Side-chain changes in a minibinder for an HPt domain-containing protein

The target is an HPt domain-containing protein from Steroidobacteraceae, possibly just one domain of it.

Target sequence: MASGPDELRAKMVQIAGRYIERVTREVVQLKTLVDNAASGNLDVVREIETLTHRMHGSGAMLQFHEISGCAGEMERLAASFVASGTVDQPRMVEALANLQTAIDKAVAARSAG

Starting binder sequence: SEEEANRVISIKGSEALKLALSKGAKSKEEIEKIVKDFYQKNKKVLSKPVKELMLSNTIFLFEEFGFI

This is the structural model for those sequences.
Amino acid sequence: MASGPDELRAKMVQIAGRYIERVTREVVQLKTLVDNAASGNLDVVREIETLTHRMHGSGAMLQFHEISGCAGEMERLAASFVASGTVDQPRMVEALANLQTAIDKAVAARSAG
Amino acid sequence: SEEEANRVISIKGSEALKLALSKGAKSKEEIEKIVKDFYQKNKKVLSKPVKELMLSNTIFLFEEFGFI
Repeated sequence: MASGPDELRAKMVQIAGRYIERVTREVVQLKTLVDNAASGNLDVVREIETLTHRMHGSGAMLQFHEISGCAGEMERLAASFVASGTVDQPRMVEALANLQTAIDKAVAARSAG
Repeated sequence: SEEEANRVISIKGSEALKLALSKGAKSKEEIEKIVKDFYQKNKKVLSKPVKELMLSNTIFLFEEFGFI
């Protein structure tokens, strides 16, 4: 079995694939949270911030720059809503749509062949 | 800056992850040692919050995907 660079590359591909599977599931969870944020519930907004923080960091490390950027925007919006006490839910809906698009593009790119 | 920090996480975080994989880390403790050493060698460009994010995400990815 090949070792060194080829083995490392294979592991990185595996991790990247599993990351995409996970964020695909997590964006469904985010949709529910964003819908619930319409009530102005700041605890829901904090859950959004936590979830998007992880997507942002892991995405950056795995070179999924659009996913990471969109997740980071959602995280920053969530943090700002907590700080102000005012939830702009339509802005969060727009940010979620951007994140979904970024995930869809990554899925398509990995399936191209 | 926030953009600079994100670029550093993308570049240096990927390097740290690859290093932990190549060394065959088998535990959170081994990952922590590898990332801590990596941080010391790169501390002019890595802030403590960036190091902590790199460490937590490296451990998360290893656990999630069965390397530990």

All structures and shifts in binding described here are computed, and none has been confirmed by measurement.

What does N57E do in the binder's third helix? Predicted binding is about the same, so the start remains the working design. Glutamate, like asparagine, rests against target G57 and M61 and hydrogen-bonds to S58. It gives up the bond to that serine's backbone, with no evident net cost.

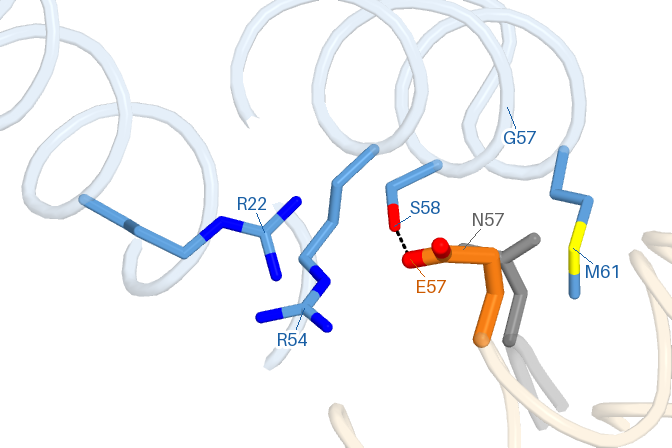
N57E near target G57, S58 and M61, with the old side chain gray, the new one orange and target residues blue. Throughout, dashed lines are the polar contacts of just the one model drawn; a bond that most other predictions lack is treated as absent in the text.

How does M54K fare in the same helix? This candidate underperforms in silico and is dropped. Lysine lies more fully against target M61 than methionine does, but binder N6 loses its hydrogen bond to target H56, and binder L21 loses target K11 and M12. Those distant losses may outweigh the local gain.

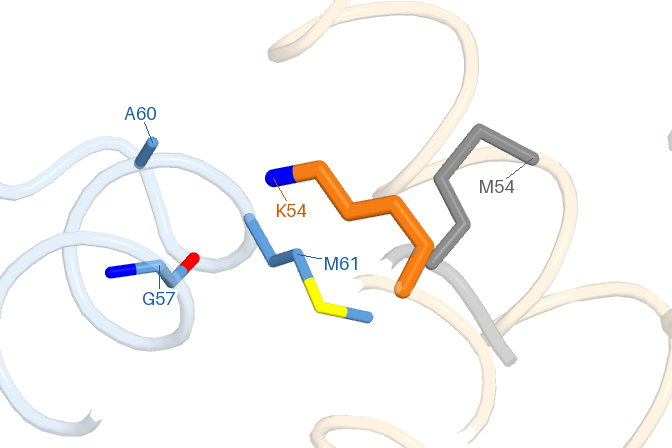
M54K beside target G57, A60 and M61.

What happens when F60E puts an acid in the third helix? The predicted effect is neutral, and phenylalanine stays. Its ring lies against target R22 and R54, whereas glutamate keeps only R54 and forms a salt bridge with it. The charge pairing plausibly makes up for the lost contact.

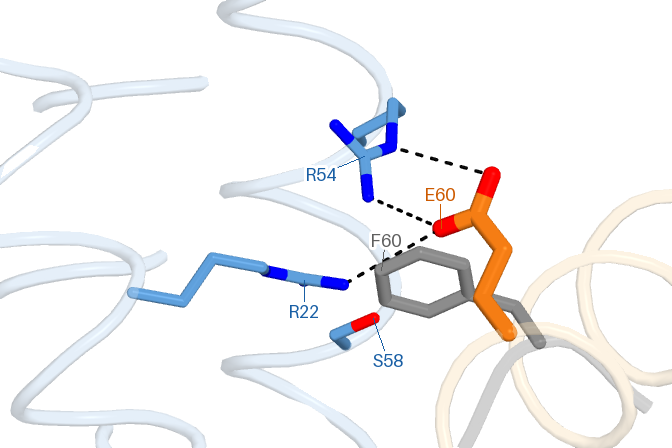
F60E with target R22, R54 and S58.

Does F67W, in the binder's closing loop, make a difference? Predicted binding hardly moves, and the change is set aside. Both rings contact target K11 and I15. Some packing appears elsewhere, while the backbone of binder F65 loses a hydrogen bond to target R18.

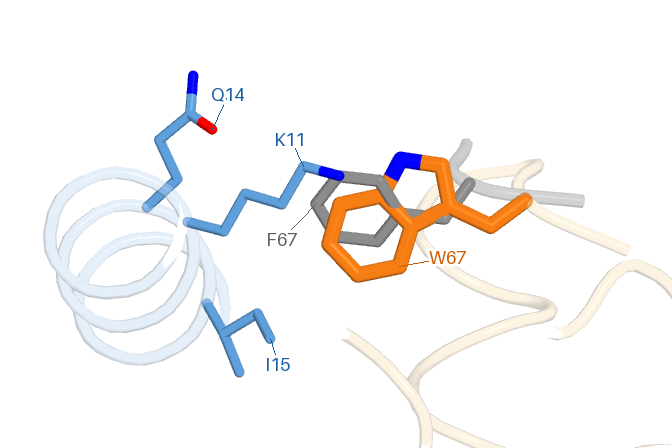
F67W next to target K11, Q14 and I15.

What comes of E64I, late in the third helix? It outperforms the working design in silico by a wide margin and is carried forward. Glutamate only grazes target R22, despite their opposite charges, while isoleucine settles against it. Binder F60 and L61 also gain contact with target S58, and binder F65 with target Q14. Arginine has a hydrocarbon stem beneath its charged tip, and an uncharged neighbor may seat the helix better there.

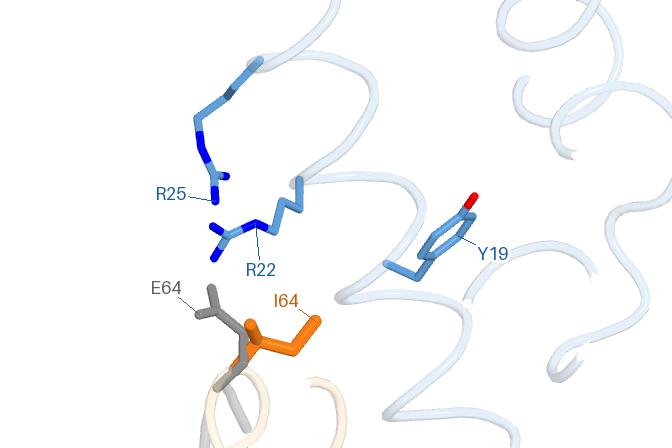
E64I among target Y19, R22 and R25.

Does S22H matter in the first helix? Its predicted effect is negligible, so serine remains. Serine brushes target A2 and L8, and histidine brushes only L8, which suggests a position at the fringe of the interface.

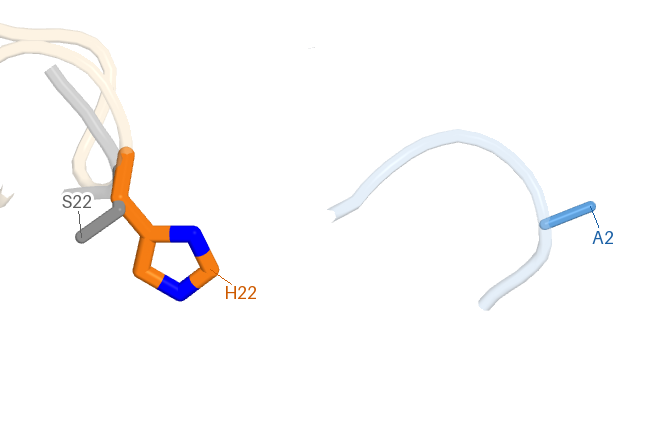
S22H shown with target A2.

How about S14F, nearer the middle of that helix? Predicted binding is far weaker, and the candidate is discarded. Serine sits lightly by target M61 and Q63. Phenylalanine presses against target M12 and Q63, but binder N57 loses its hydrogen bond to the backbone of target S58. The ring may be too bulky to fit without shifting the binder.

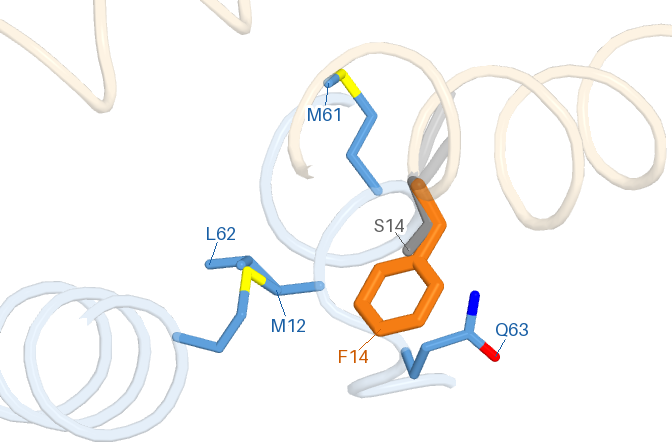
S14F amid target M12, M61, L62 and Q63.

What follows from S10Y, one turn earlier? The predicted effect is strongly negative, so serine is retained. It nestles against target A60, hydrogen-bonds to that residue's backbone, and bonds to target Q63 through both its own side chain and backbone. Tyrosine touches target A60 and H65 but makes none of these bonds, probably because its hydroxyl lies too far out on a large ring.

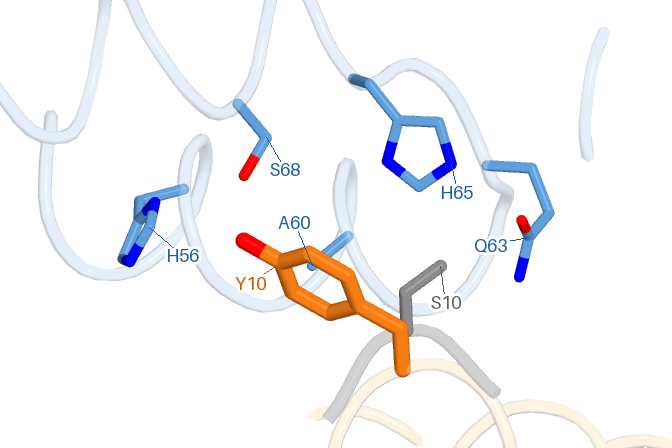
S10Y with target H56, A60, Q63 and H65.

Does rearranging the side chain's branch with I64L have an effect? The candidate performs on a par in silico, and isoleucine stays. Leucine keeps the contact with target R22, adds R18 and Y19, and bonds to R18 through its backbone. Binder E2 also picks up a salt bridge to target R76. Extra contacts alone evidently do not guarantee stronger predicted binding.

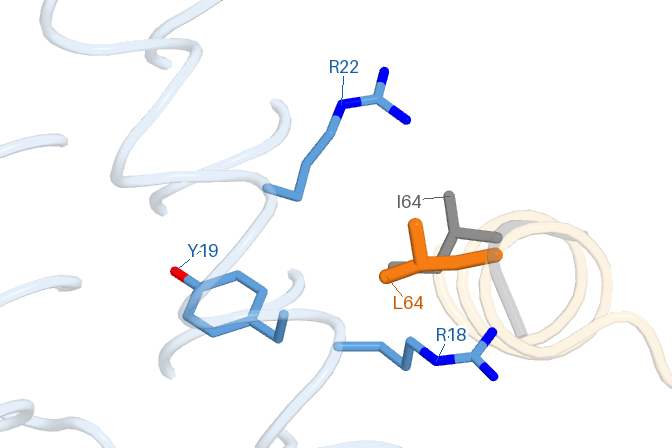
I64L beside target R18, Y19 and R22.

What does removing a ring with F65A do at the end of the third helix? Predicted binding is much stronger, and the change joins E64I in the working design. Phenylalanine contacts target Q14, I15 and R18. Alanine keeps I15 and hydrogen-bonds to Q14 through its backbone, and binder F67 now reaches Q14 too. A small side chain may let this end of the binder approach more closely. That would have to outweigh binder I64 losing target R22 and binder N57 losing its bond to the target S58 backbone.

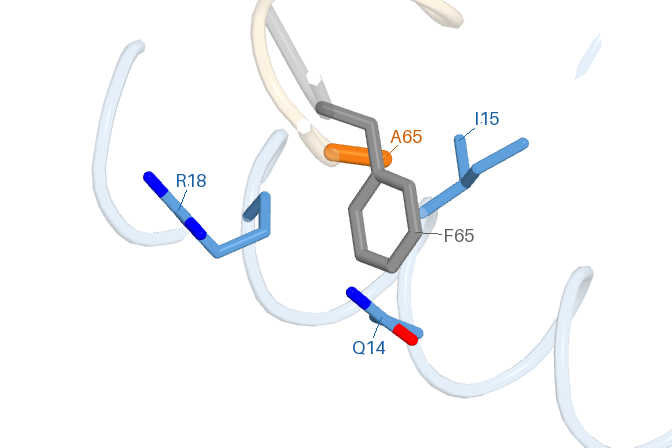
F65A near target Q14, I15 and R18.

How does I9L fare in the first helix? Predicted binding is essentially unchanged, and the candidate is not adopted. Isoleucine skims target G57, A60 and M61, while leucine sits more firmly on G57 and M61, without a clear benefit by itself.

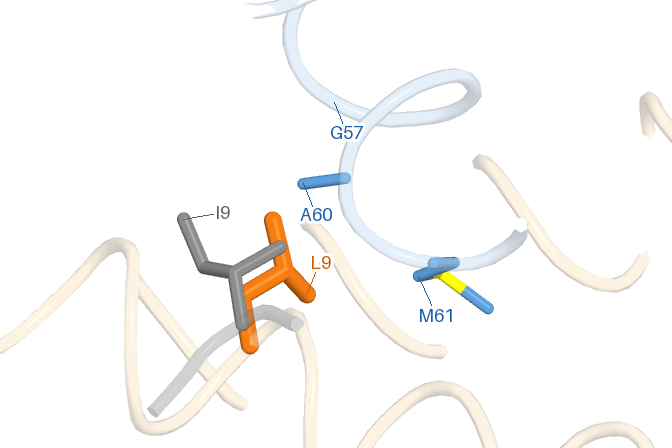
I9L facing target G57, A60 and M61.

And what of S14N? The predicted effect is neutral, leaving the working design as it is. Asparagine replaces serine's faint contacts with a hydrogen bond to the backbone of target M61. Compared with phenylalanine, a modest polar side chain seems much easier to accommodate here.

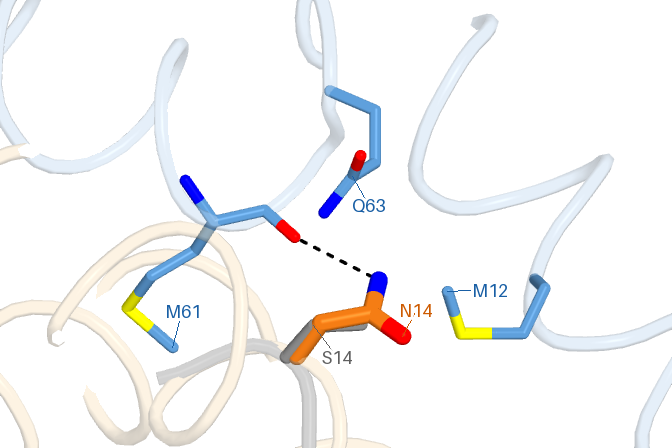
S14N with target M12, M61 and Q63.

What happens with F60M? It underperforms in silico, so phenylalanine is kept. Methionine holds on to target R22 and R54 but loses S58, and binder N57 loses both its contact with target G57 and its hydrogen bond to S58. Binder L61 and I64 gain some packing. Since glutamate is tolerated here in the starting design, the cost may come from unsettling N57 more than from removing the ring.

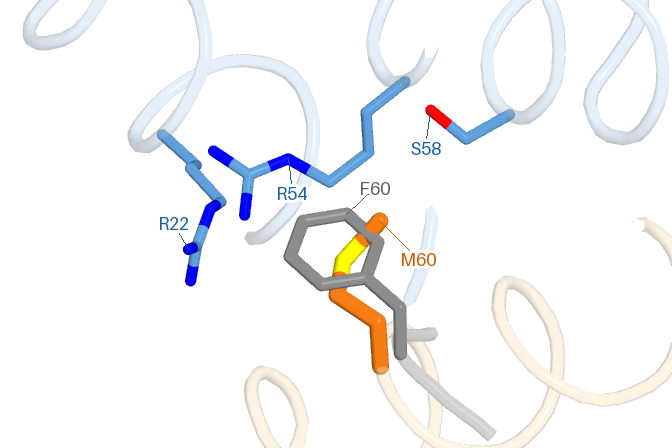
F60M alongside target R22, R54 and S58.

How does the combination E2P/M54I/I64T compare? It roughly matches the working design in silico and is not kept. Proline, at the start of the first helix, removes the salt bridge to target R76, and binder I54 has as little contact with target M61 as methionine does. In the working design, binder I64 now lies against target R18 and Y19, with a backbone bond to R18. Threonine instead touches R18 and R22 and hydrogen-bonds to R22. Binder N57 also loses its bond to target S58, so gains and losses could be cancelling.

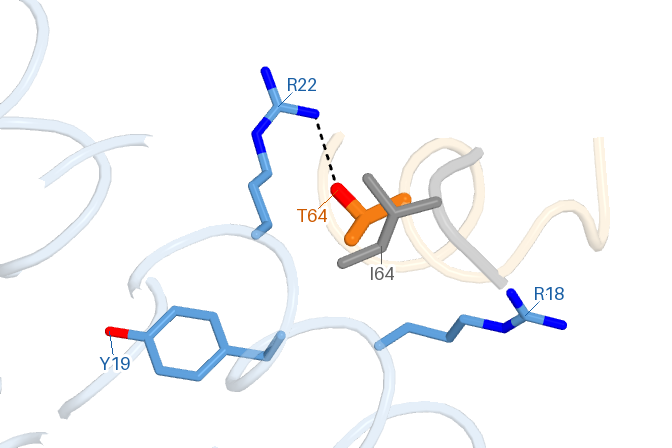
I64T near target R18, Y19 and R22.

Does L21I alter anything late in the first helix? Predicted binding stays level, and the change is passed over. Both side chains cover target L8, K11, M12 and I15, so this largely hydrophobic patch appears to accept either shape. Binder L61 also gains contact with target Y19.

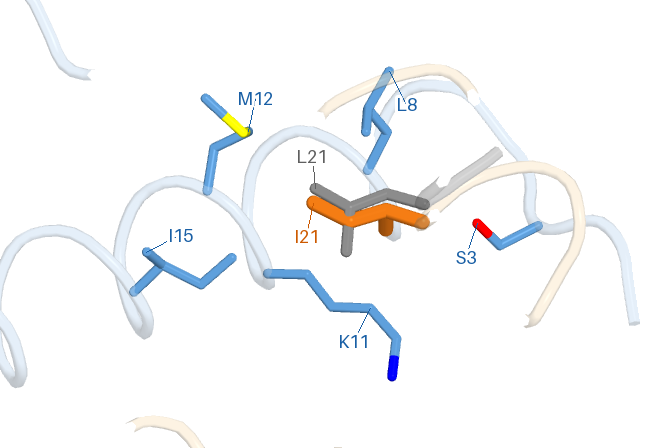
L21I among target L8, K11, M12 and I15.

What does E2P do alone? The predicted effect is again neutral, and glutamate stays. Its salt bridge to target R76 disappears, and proline makes no lasting contact. The bridge seems to contribute little, as is common for charge pairs exposed to water.

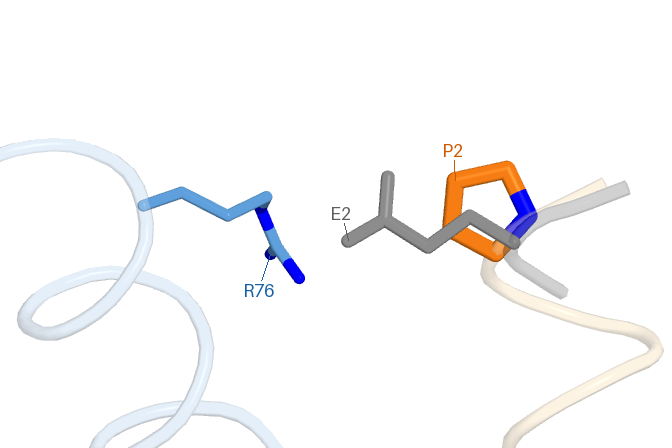
E2P shown with target R76.

What about E2P/I9L/I64V? Predicted binding is comparable, so none of the three is taken up from this candidate. The bridge to target R76 goes, binder L9 rests on target G57 and M61, and binder V64 contacts target R18 and R22, giving up Y19 and the backbone bond to R18. Binder N57 shifts its hydrogen bond to the backbone of target S58. In this company, a smaller uncharged residue at 64 appears acceptable.

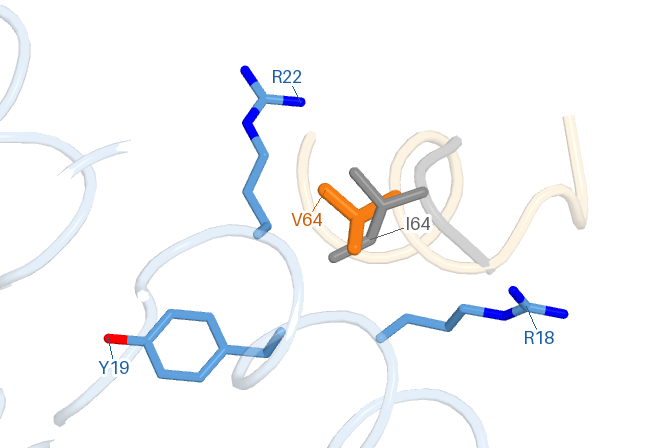
I64V beside target R18, Y19 and R22.

How does I9L/S14N/L21V fare along the first helix? It outperforms the working design in silico and replaces it. At two previously loose positions, binder L9 now covers target G57, A60 and M61, and binder N14 bonds to the target M61 backbone and touches Q63. Binder V21 keeps target L8 and K11 but gives up M12 and I15. Binder N57 regains its bond to the target S58 backbone and binder I64 regains target R22, although binder K18 loses target L8 and binder K26 nears the like-charged target K11. I9L and S14N are each neutral alone and L21V is never tried alone, so the credit belongs to the set.

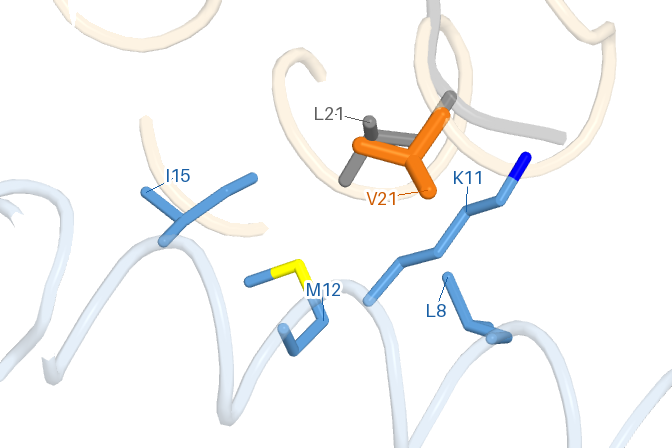
L21V with target L8, K11, M12 and I15.

The best design overall carries I9L/S14N/L21V/E64I/F65A. Its predicted binding is far stronger than that of the start, and its interface is modelled with confidence.

Final binder sequence: SEEEANRVLSIKGNEALKLAVSKGAKSKEEIEKIVKDFYQKNKKVLSKPVKELMLSNTIFLFEIAGFI

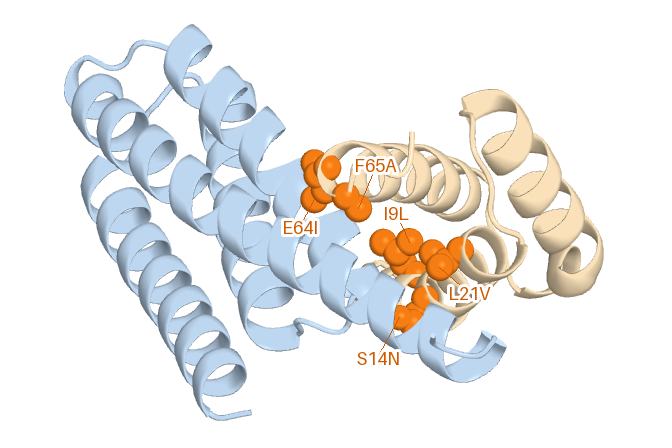
The whole final complex, with the target pale blue, the binder pale orange and side chains that differ from the start as orange spheres.

What does this target want from a binder? On the first helix, the predictions favor small polar residues that can bond to the target's A60 to Q63 stretch: serine at binder position 10, and serine or asparagine at 14. Aliphatic residues flank them, with position 9 over target G57, A60 and M61, position 17 on M12, and position 21 on L8 and K11.

On the third helix, they favor a hydrogen-bonding residue at 57 facing target S58, phenylalanine at 60 against R22 and R54 (glutamate does as well in the start), and an uncharged residue such as isoleucine or leucine at 64 beside R18, Y19 and R22. Alanine is strongly preferred to phenylalanine at 65, while binder L61 and an aromatic residue at 67 complete the cover of target I15. The predictions argue against bulky aromatics at binder positions 10 and 14, lysine at 54, methionine at 60 and glutamate at 64.